Engineer: The target is a head-to-tail stopper protein from an unclassified Caudoviricetes phage, possibly just one domain of it. The binder is an antibody Fv.

Target sequence: MLTSTTTRERIELVPGVPQLDSYGEPTTSHIFDPSRASRITRAKLARPSSSLREVEGFTLADNEAVLIVLRRFRPEGPYRIRADGVIWEPVSDPIVRQSLASGILTAVKLQTTPARPA

Starting binder: VH: QVQLVQSGPEVKKPGASVKVSCKASGYSSYYLGISWVRQAPGQGLEWLGWIDSSRGKINYAQKFQGRVTMTTDTSTSTASMELRSLRSDDTAVYYCARGLQFYLGYTGEDTLYILVPWGQGTLVTVSS VL: DIQMTQSPVSLSASVGDRVTITCRASQSIRNYLNWYQQKPGRAPKLLIYYAKQPLTGGPSRFSGRGSETEFSLTISSLQPEDFATYYCQQGSYGTLTFGQGTKLEIK

The predicted pose of the binder on its target:
Amino acid sequence: MLTSTTTRERIELVPGVPQLDSYGEPTTSHIFDPSRASRITRAKLARPSSSLREVEGFTLADNEAVLIVLRRFRPEGPYRIRADGVIWEPVSDPIVRQSLASGILTAVKLQTTPARPA
Amino acid sequence: QVQLVQSGPEVKKPGASVKVSCKASGYSSYYLGISWVRQAPGQGLEWLGWIDSSRGKINYAQKFQGRVTMTTDTSTSTASMELRSLRSDDTAVYYCARGLQFYLGYTGEDTLYILVPWGQGTLVTVSS
Amino acid sequence: DIQMTQSPVSLSASVGDRVTITCRASQSIRNYLNWYQQKPGRAPKLLIYYAKQPLTGGPSRFSGRGSETEFSLTISSLQPEDFATYYCQQGSYGTLTFGQGTKLEIK
């Protein structure tokens, strides 16, 4: 617990779990609880800068970023991404690319979502 | 809403087999994920296995491997469990329950498996 | 196989009491734990799923806590209909395991 917090970027999947109705049937509403997040390995978050607005084929606004995962990454249901205390919502389908230099990677465009009061 | 209705009680002799059926209604007739769970008198719940016809998968509890067969018939929305080579300690109420299985996209193996709803139970009595 | 150990095995309590039932997993199951209530002669009924989540419209007096290996179910003010047996259950690695049950009886 005394290790430095600067050693590497932590990117986490916040899974969406369906809300069940009174009969136990899944609804379209989902629970996104950051305390249940899990680390995504081989992932990075690419953000725009004053000199770089295009990342992995996406043009990014200031509230946007690209999640890059160095493998096929396609969650089955709704999810959120937590990085550095910020909750990001995916706003594109995962795009899988083949690169000679890095092999398979997946890119997903993200936007910041305002925090909802608990 | 999904409802599960099971076949009636059975009385069997040791060495025989029993087949319990579970009809689902209200539904997803194309998807029938069913777990089987039993409860001996005065005892806790014991899982026998699940069958998921939409994903083409079956998993039996190790204790029952070789003695149990689970099948589905999607045309009638019916799951069945057959337990062979019955012994007196197989006397129990056998429940079917629908399994809601959510793969949460973490490490590839993370599964939330929820049993809802449950059938009414089928008493199977094994006595000489 | 993941073993689920509940405690206590039984307890007696009065209407209005606050009670807590615990469930320990032999290895981490993250938050993939469900709670069931079973009354005599009846099938189990889903009470809490995903460690903490009630069904819509479920009674607010039931709350779940925990993650990884240690979980609890708390009933904040017992009602007469809450006297039952409670089971925890996991299925995170393809096999389902129940705790042995906790019987909650009226004092």
């Amino acid at each position: 617990m005394l290790t430095s917090t600067t050693t590497r970027e932590r990117i986490e999947l916040v899974p969406g779990v369906p809300q069940l109705d009174s009969y136990g049937e899944p609804t379209t509403s989902h629970i996104f609880d950051p305390s249940r997040a899990s680390r995504i390995t081989r992932a990075k978050l690419a953000r725009p800068s004053s000199s770089l607005r295009e990342v992995e084929g996406f043009t990014l606004a200031d509230n946007e970023a690209v999640l890059i995962v160095l493998r096929r990454f396609r969650p089955e249901g709704p999810y959120r991404i937590r990085a550095d205390g910020v909750i990001w919502e995916p706003v594109s389908d995962p795009i899988v690319r083949q690169s000679l230099a890095s092999g398979i990677l997946t890119a997903v465009k993200l936007q910041t979502t305002p925090a909802r009061p608990a | 809403q999904v409802q599960l209705v099971q076949s009636g009680p059975e009385v069997k002799k040791p060495g025989a087999s029993v087949k319990v059926s579970c009809k689902a209604s209200g539904y997803s007739s194309y998807y029938l994920g069913i777990s089987w769970v039993r409860q001996a008198p005065g005892q806790g719940l014991e899982w026998l296995g699940w069958i998921d016809s939409s994903r083409g998968k079956i998993n039996y509890a190790q204790k029952f491997q070789g003695r149990v067969t689970m099948t589905t018939d999607t045309s009638t929305s019916t799951a069945s469990m057959e337990l062979r080579s019955l012994r007196s300690d197989d006397t129990a109420v056998y429940y079917c329950a629908r399994g809601l299985q959510f793969y949460l996209g973490y490490t590839g193996e993370d599964t939330l498996y929820i049993l809802v709803p449950w059938g009414q139970g089928t008493l199977v009595t094994v006595s000489s | 196989d993941i073993q689920m150990t509940q405690s206590p095995v039984s307890l007696s309590a009065s209407v209005g009491d606050r009670v807590t039932i615990t469930c320990r997993a032999s290895q981490s199951i993250r938050n993939y734990l469900n709670w069931y209530q079973q009354k005599p002669g009846r099938a189990p009924k889903l009470l809490i799923y995903y460690a903490k989540q009630p069904l819509t419209g479920g009674p607010s007096r039931f709350s779940g806590r925990g993650s990884e290996t240690e979980f609890s179910l708390t009933i904040s003010s017992l009602q007469p209909e809450d006297f039952a047996t409670y089971y925890c259950q996991q299925g995170s690695y393809g096999t389902l395991t129940f705790g042995q049950g906790t019987k909650l009886e009226i004092k």

Where is the site?

Analyst: Mostly on loops: Gly16 to Pro26, Ile31, Arg36, Arg39 to Thr41, Arg71, Phe73 and Pro75 to Gly77, plus Leu13 and Pro15 in strands. Target residues have no prefix, while H: and L: mark the binder's heavy and light chains, each numbered sequentially. All structures and binding effects here are computed and have not been tested experimentally. Each variant is compared with the template, the best design so far.

Engineer: Take H:Phe102 to Arg, H:Tyr106 to Gln and H:Ile114 to Thr. The phenylalanine rests on Pro18, the tyrosine grazes Leu13, Ser38 and Arg39, and the isoleucine brushes Leu20. Is this predicted to be a better binder?

Analyst: No, it's predicted to be poorer. H:Arg102 keeps Pro18 and H:Thr114 has no steady contact. H:Gln106 lies against Leu13 and hydrogen-bonds to Ser38 and the Arg39 backbone, but those bonds may not repay the loss of three hydrophobic side chains.

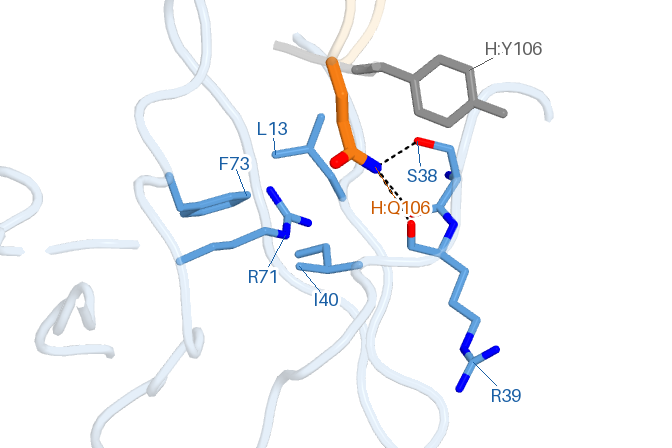
H:Tyr106 to Gln near Leu13, Ser38 and Arg39, with the old side chain gray, the new one orange and target residues blue. Each close-up shows one of several predicted models, with close polar atoms joined by dashes; only those that persist from model to model count as bonds in the text.

Engineer: H:Leu104 sits on Pro15 and Val17, and H:Leu112 skims Val17. How do you rate H:Leu104 to Glu with H:Leu112 to Ile?

Analyst: Negative for predicted affinity, most likely. Both positions lose Val17, although H:Phe102 gains Leu20 and Pro26. A carboxylate probably suits this nonpolar patch poorly.

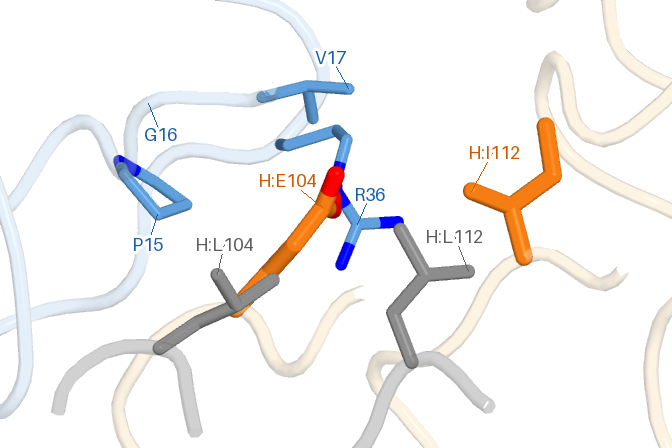
H:Leu104 to Glu and H:Leu112 to Ile, with Pro15, Gly16 and Val17.

Engineer: What do H:Glu109 to Ser and L:Asn31 to Ser do to modeled affinity? The glutamate has no steady contact, and the asparagine leans on Arg36.

Analyst: They raise it in the prediction, so both enter the template. H:Ser109 still has no steady partner, L:Ser31 keeps Arg36, and H:Phe102 adds Pro26. These small changes don't clearly explain the gain, and neither mutation can be credited alone.

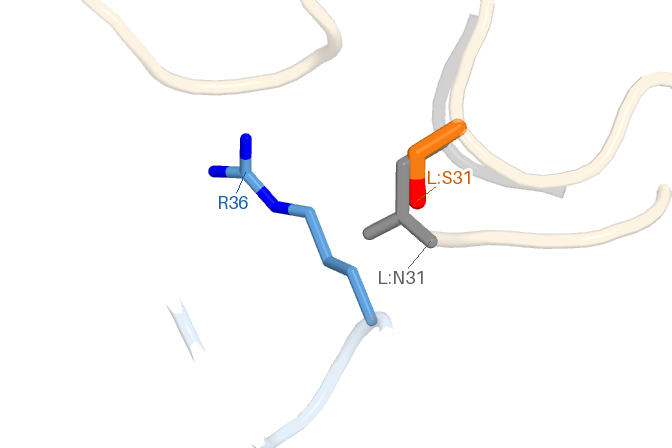
L:Asn31 to Ser beside Arg36.

Engineer: H:Val116 meets Gly24, L:Ser31 meets Arg36, and L:Leu55 lightly touches Gln19 to Ser22 and Gly24. With H:Val116 to Gln, L:Ser31 to Gln and L:Leu55 to Tyr, is the variant predicted to bind better or worse?

Analyst: Far worse, as modeled. L:Tyr55 contacts Leu20 and Gly24 and hydrogen-bonds to the Ser22 and Gly24 backbone, while L:Gln31 keeps Arg36. But the binder shifts: H:Gln116 only grazes Gly24, H:Val2 loses its bond to Glu25, H:Leu100 loses Leu20, and H:Leu104 loses Pro15. The larger side chains may displace the existing fit.

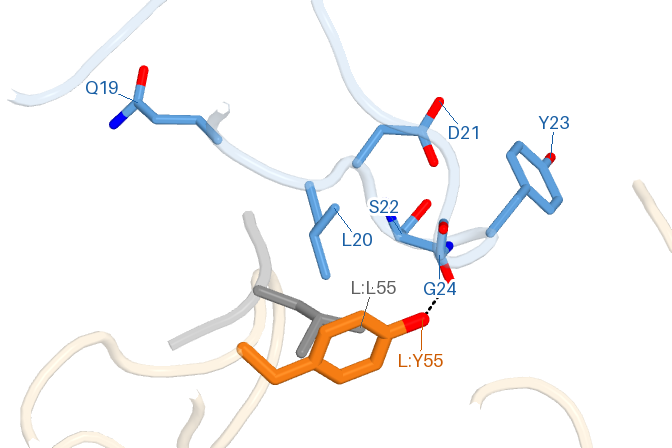
L:Leu55 to Tyr along the target loop from Gln19 to Gly24.

Engineer: Could H:Phe102 to Ser and L:Thr56 to Ser give a tighter predicted hold? The ring covers Pro18 and Pro26. The threonine hydrogen-bonds to Gln19 and the Leu20 backbone and rests on Asp21.

Analyst: No, a looser hold is expected. L:Ser56 retains most of those contacts and adds a backbone bond to Ser22, but H:Ser102 only brushes Gly16 to Pro18. Lost packing on the prolines seems the likelier cost.

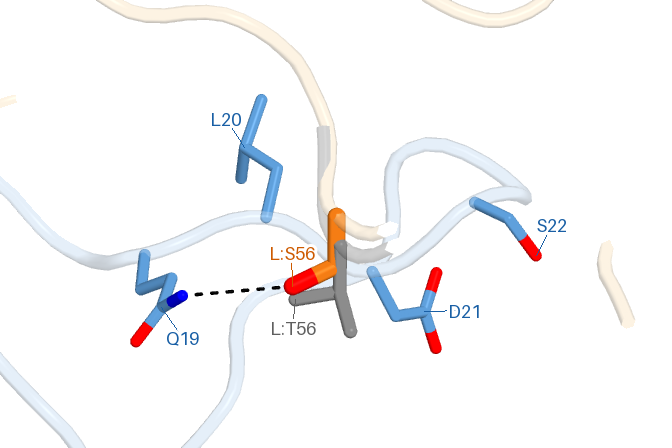
L:Thr56 to Ser beside Gln19, Leu20, Asp21 and Ser22.

Engineer: In the template, H:Tyr103 lies on Glu76 and L:Ser31 on Arg36. H:Tyr106 now nestles against Leu13, Ile40, Arg71 and Phe73 and bonds to the Arg39 backbone. Are H:Tyr103 to Phe, H:Tyr106 to Arg and L:Ser31 to Arg bad news?

Analyst: Yes, predicted binding suffers badly. H:Phe103 keeps Glu76, but H:Arg106 has no steady contact and L:Arg31 merely grazes Asp33. L:Tyr50 lets go of Arg36, which pairs with H:Asp110 instead. Adding positive charge near target arginines while vacating a largely hydrophobic patch probably hurts.

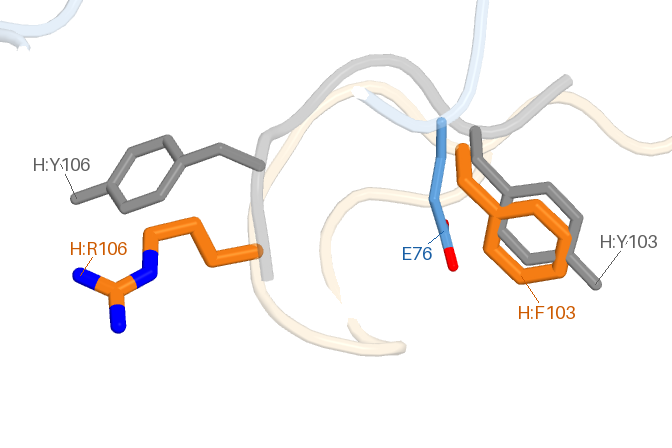
H:Tyr106 to Arg and H:Tyr103 to Phe with Glu76, the old binder laid onto the new pose.

Engineer: H:Leu100 touches Leu20 and Pro26. L:Tyr50 packs against Val17 and Arg36, with a backbone hydrogen bond to the latter. Are H:Leu100 to Ile and L:Tyr50 to Arg expected to make a better binder?

Analyst: No, a much poorer one by prediction. H:Ile100 loses Leu20, and H:Arg98 loses its bond to Gly24. L:Arg50 keeps Val17 and bonds to the Pro15 backbone but abandons Arg36, perhaps through charge repulsion.

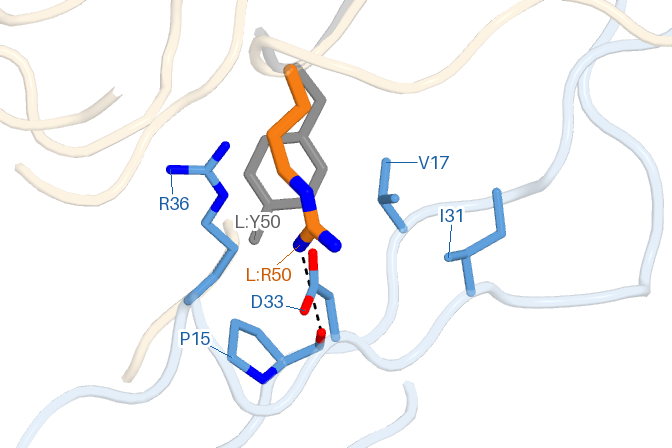
L:Tyr50 to Arg with Pro15, Val17 and Arg36.

Engineer: Rate H:Arg98 to Lys, H:Leu104 to Ile and L:Gln53 to Val. The arginine forms a salt bridge with Glu25 and bonds to the Gly24 backbone. The leucine covers Pro15 and Val17, and the glutamine touches Ile31.

Analyst: Most likely negative, going by the prediction. H:Ile104 and L:Val53 keep their partners. H:Lys98 preserves the salt bridge but loses Gly24, suggesting that arginine's branched tip offers something beyond charge.

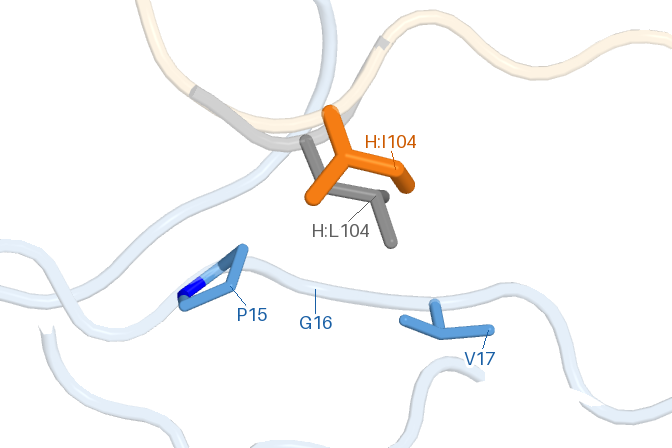
H:Leu104 to Ile beside Pro15, Gly16 and Val17.

Engineer: What do H:Arg98 to Leu, H:Leu104 to Val and H:Tyr106 to Arg do? The originals hold Gly24 and Glu25, Pro15 and Val17, and the patch around Leu13 and Phe73, respectively.

Analyst: They lower computed affinity sharply. H:Leu98 has no steady contact, and the shorter H:Val104 loses Pro15. H:Arg106 reaches Leu13 and Phe73 but sits near Arg71's like charge. Any of the three could contribute.

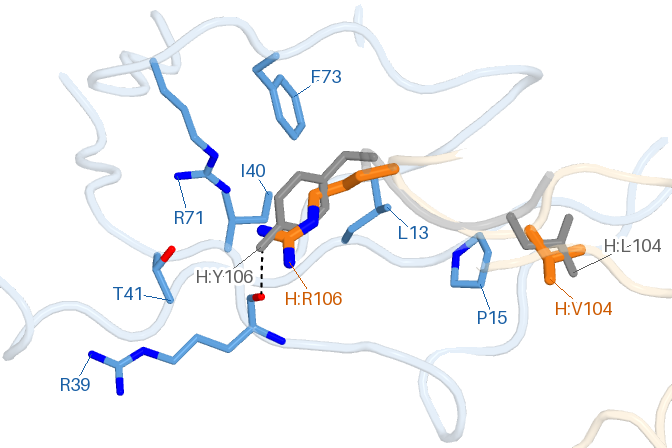
H:Tyr106 to Arg and H:Leu104 to Val, with Leu13, Pro15, Arg71 and Phe73.

Engineer: Would the variant with H:Tyr31 to Glu, H:Leu104 to Glu and L:Pro54 to Phe be expected to bind better or worse? The tyrosine has no steady contact, the leucine spans Pro15 and Val17, and the proline's backbone bonds to Gln19.

Analyst: Worse than the template, in the model. H:Glu31 makes no steady contact either, and L:Phe54 keeps the backbone bond. H:Glu104 again loses Val17, and H:Tyr106 loses its bond to Arg39. That supports a nonpolar preference at H:104 without isolating it.

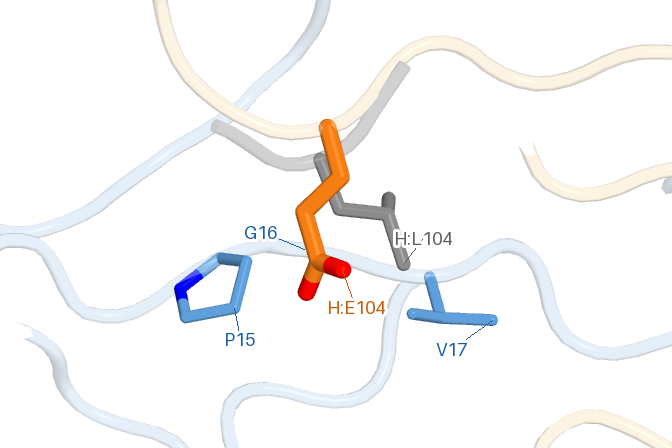
H:Leu104 to Glu against Pro15, Gly16 and Val17.

Engineer: L:Lys52 forms a salt bridge with Asp33 but lies against the like-charged Arg36. H:Arg98 holds Gly24 and Glu25, and H:Phe102 covers Pro18 and Pro26. Could H:Arg98 to Pro, H:Phe102 to Lys and L:Lys52 to Leu tighten the modeled hold?

Analyst: No, the predicted hold is far looser. H:Pro98 has no steady contact, and H:Lys102 retains only Pro18. L:Leu52 touches Arg36 without repulsion but gives up Asp33. Losing both H:Arg98 interactions plausibly accounts for much of the drop.

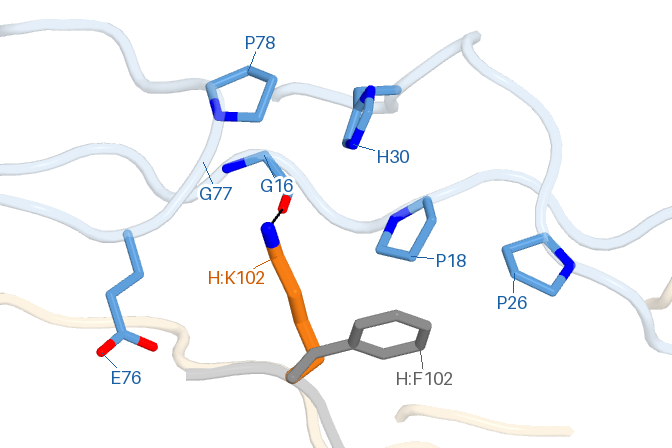
H:Phe102 to Lys near Pro18, Pro26 and Glu76.

Engineer: Are H:Phe102 to Leu, H:Tyr103 to His and L:Lys52 to Asp bad news? The phenylalanine touches Pro18 and Pro26, the tyrosine Glu76, and the lysine Asp33 and Arg36.

Analyst: No, good news: predicted binding rises, and all three join the template. H:Leu102 keeps Pro18, H:His103 adds a hydrogen bond to Glu76, and L:Asp52 forms a salt bridge with Arg36. Turning repulsion into attraction may outweigh the lost contacts, including Asp33, Ile31 and the bond from L:Thr56 to Gln19. The credit belongs to the set.

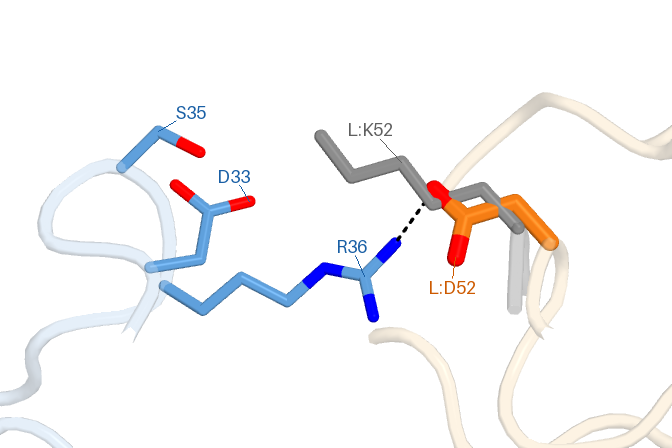
L:Lys52 to Asp with Asp33, Ser35 and Arg36.

Engineer: L:Tyr49 rests on Leu20 and hydrogen-bonds to the Pro18 and Leu20 backbone. H:Arg98 holds Gly24 and Glu25, and H:Val116 touches Gly24. Are H:Arg98 to Asp, H:Val116 to Ile and L:Tyr49 to Trp expected to give a better binder?

Analyst: No, it's predicted to be far poorer. H:Ile116 adds Tyr23, and L:Trp49 spreads over Val17 to Leu20 but loses both hydrogen bonds. H:Asp98 has no steady contact and now shares Glu25's charge. Extra packing apparently cannot replace those polar interactions.

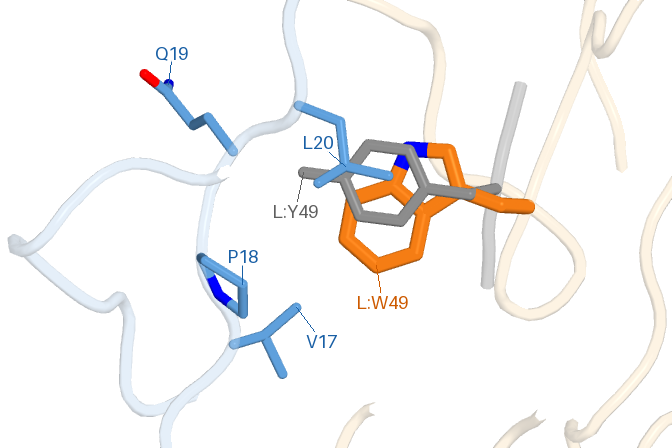
L:Tyr49 to Trp along Val17, Pro18, Gln19 and Leu20.

Engineer: How do you rate L:Ser31 to Leu with L:Tyr50 to Ser? Both original residues touch Arg36, and the tyrosine also bonds to it through the backbone and covers Val17.

Analyst: Most likely negative for modeled affinity. L:Leu31 keeps Arg36. L:Ser50 retains the backbone bond and adds another hydrogen bond to Arg36, but the ring's packing on both Val17 and Arg36 is gone, and was probably worth more.

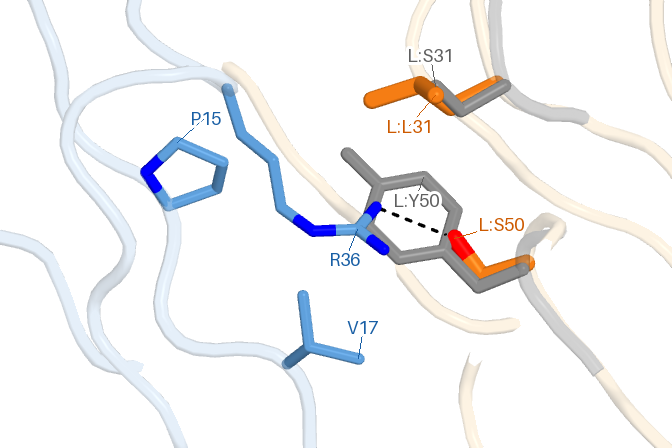
L:Tyr50 to Ser and L:Ser31 to Leu, with Pro15, Val17 and Arg36.

Engineer: H:Tyr106 currently contacts Leu13, Ile40, Phe73, Pro75 and the Arg39 backbone, while L:Tyr49 bonds to Pro18 and Leu20. What do H:Tyr106 to Asn and L:Tyr49 to Glu do?

Analyst: They lower expected affinity greatly. H:Asn106 touches only Phe73, and L:Glu49 rests on Leu20 without the hydrogen bonds. Each site seems to want tyrosine's combination of ring and hydroxyl.

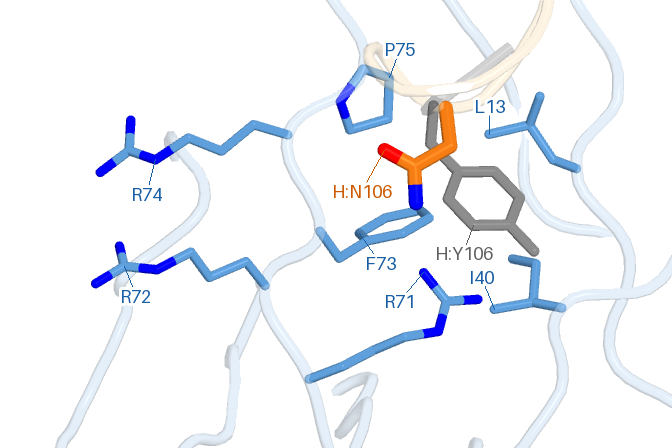
H:Tyr106 to Asn among Leu13, Ile40, Phe73 and Pro75.

Engineer: With H:Tyr106 to Val, L:Tyr50 to Arg and L:Leu55 to Tyr, is the variant predicted to bind better or worse? The heavy-chain tyrosine covers the Leu13 and Phe73 patch, the light-chain one spans Val17 and Arg36, and the leucine skims Leu20 to Ser22 and Gly24.

Analyst: Far worse, by prediction. The model cannot place this variant reliably, so its contacts offer no explanation.

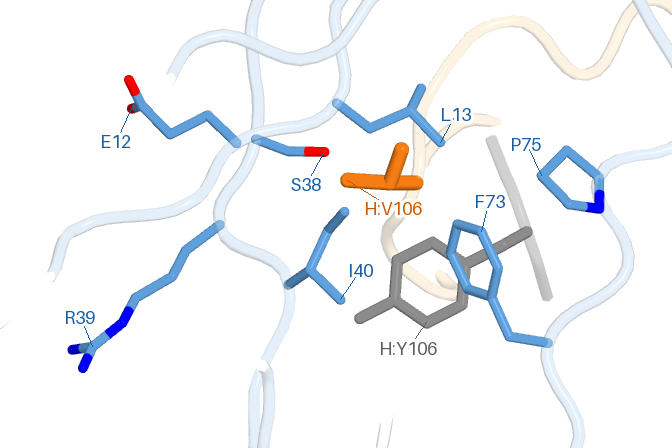
H:Tyr106 to Val near Leu13, Ile40, Phe73 and Pro75, the variant laid onto the earlier design's pose.

Engineer: Which design comes out best overall?

Analyst: The one carrying H:Phe102 to Leu, H:Tyr103 to His, H:Glu109 to Ser, L:Asn31 to Ser and L:Lys52 to Asp. It is predicted to bind better than the start, with a confidently modeled interface.

Final binder: VH: QVQLVQSGPEVKKPGASVKVSCKASGYSSYYLGISWVRQAPGQGLEWLGWIDSSRGKINYAQKFQGRVTMTTDTSTSTASMELRSLRSDDTAVYYCARGLQLHLGYTGSDTLYILVPWGQGTLVTVSS VL: DIQMTQSPVSLSASVGDRVTITCRASQSIRSYLNWYQQKPGRAPKLLIYYADQPLTGGPSRFSGRGSETEFSLTISSLQPEDFATYYCQQGSYGTLTFGQGTKLEIK

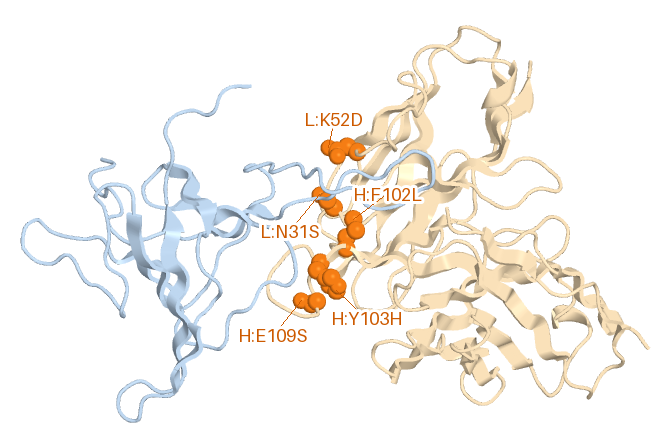
The whole final complex, with the target pale blue, the binder pale orange and side chains that differ from the start as orange spheres.

Engineer: So what does this target want from a binder?

Analyst: Mutations always came in groups, so each preference is an inference. Along the Pro15 to Pro26 stretch, the predictions favor arginine at H:98 for Gly24 and Glu25, leucines at H:100 and H:104, and leucine or phenylalanine at H:102. They favor tyrosine at L:49 for backbone hydrogen bonds, with L:Thr56 also holding that loop, and tyrosine at H:106 for Leu13, Ile40, Phe73 and Pro75.

Around Arg36, they favor tyrosine at L:50, a small serine at L:31 and an aspartate at L:52. Glu76 is served by H:His103 and a salt bridge from H:Arg55.

They argue against adding positive charge near Arg36 or Arg71, putting charged or small polar residues on the hydrophobic patches, enlarging L:55, and trading H:Arg98 or those three tyrosines for new contacts.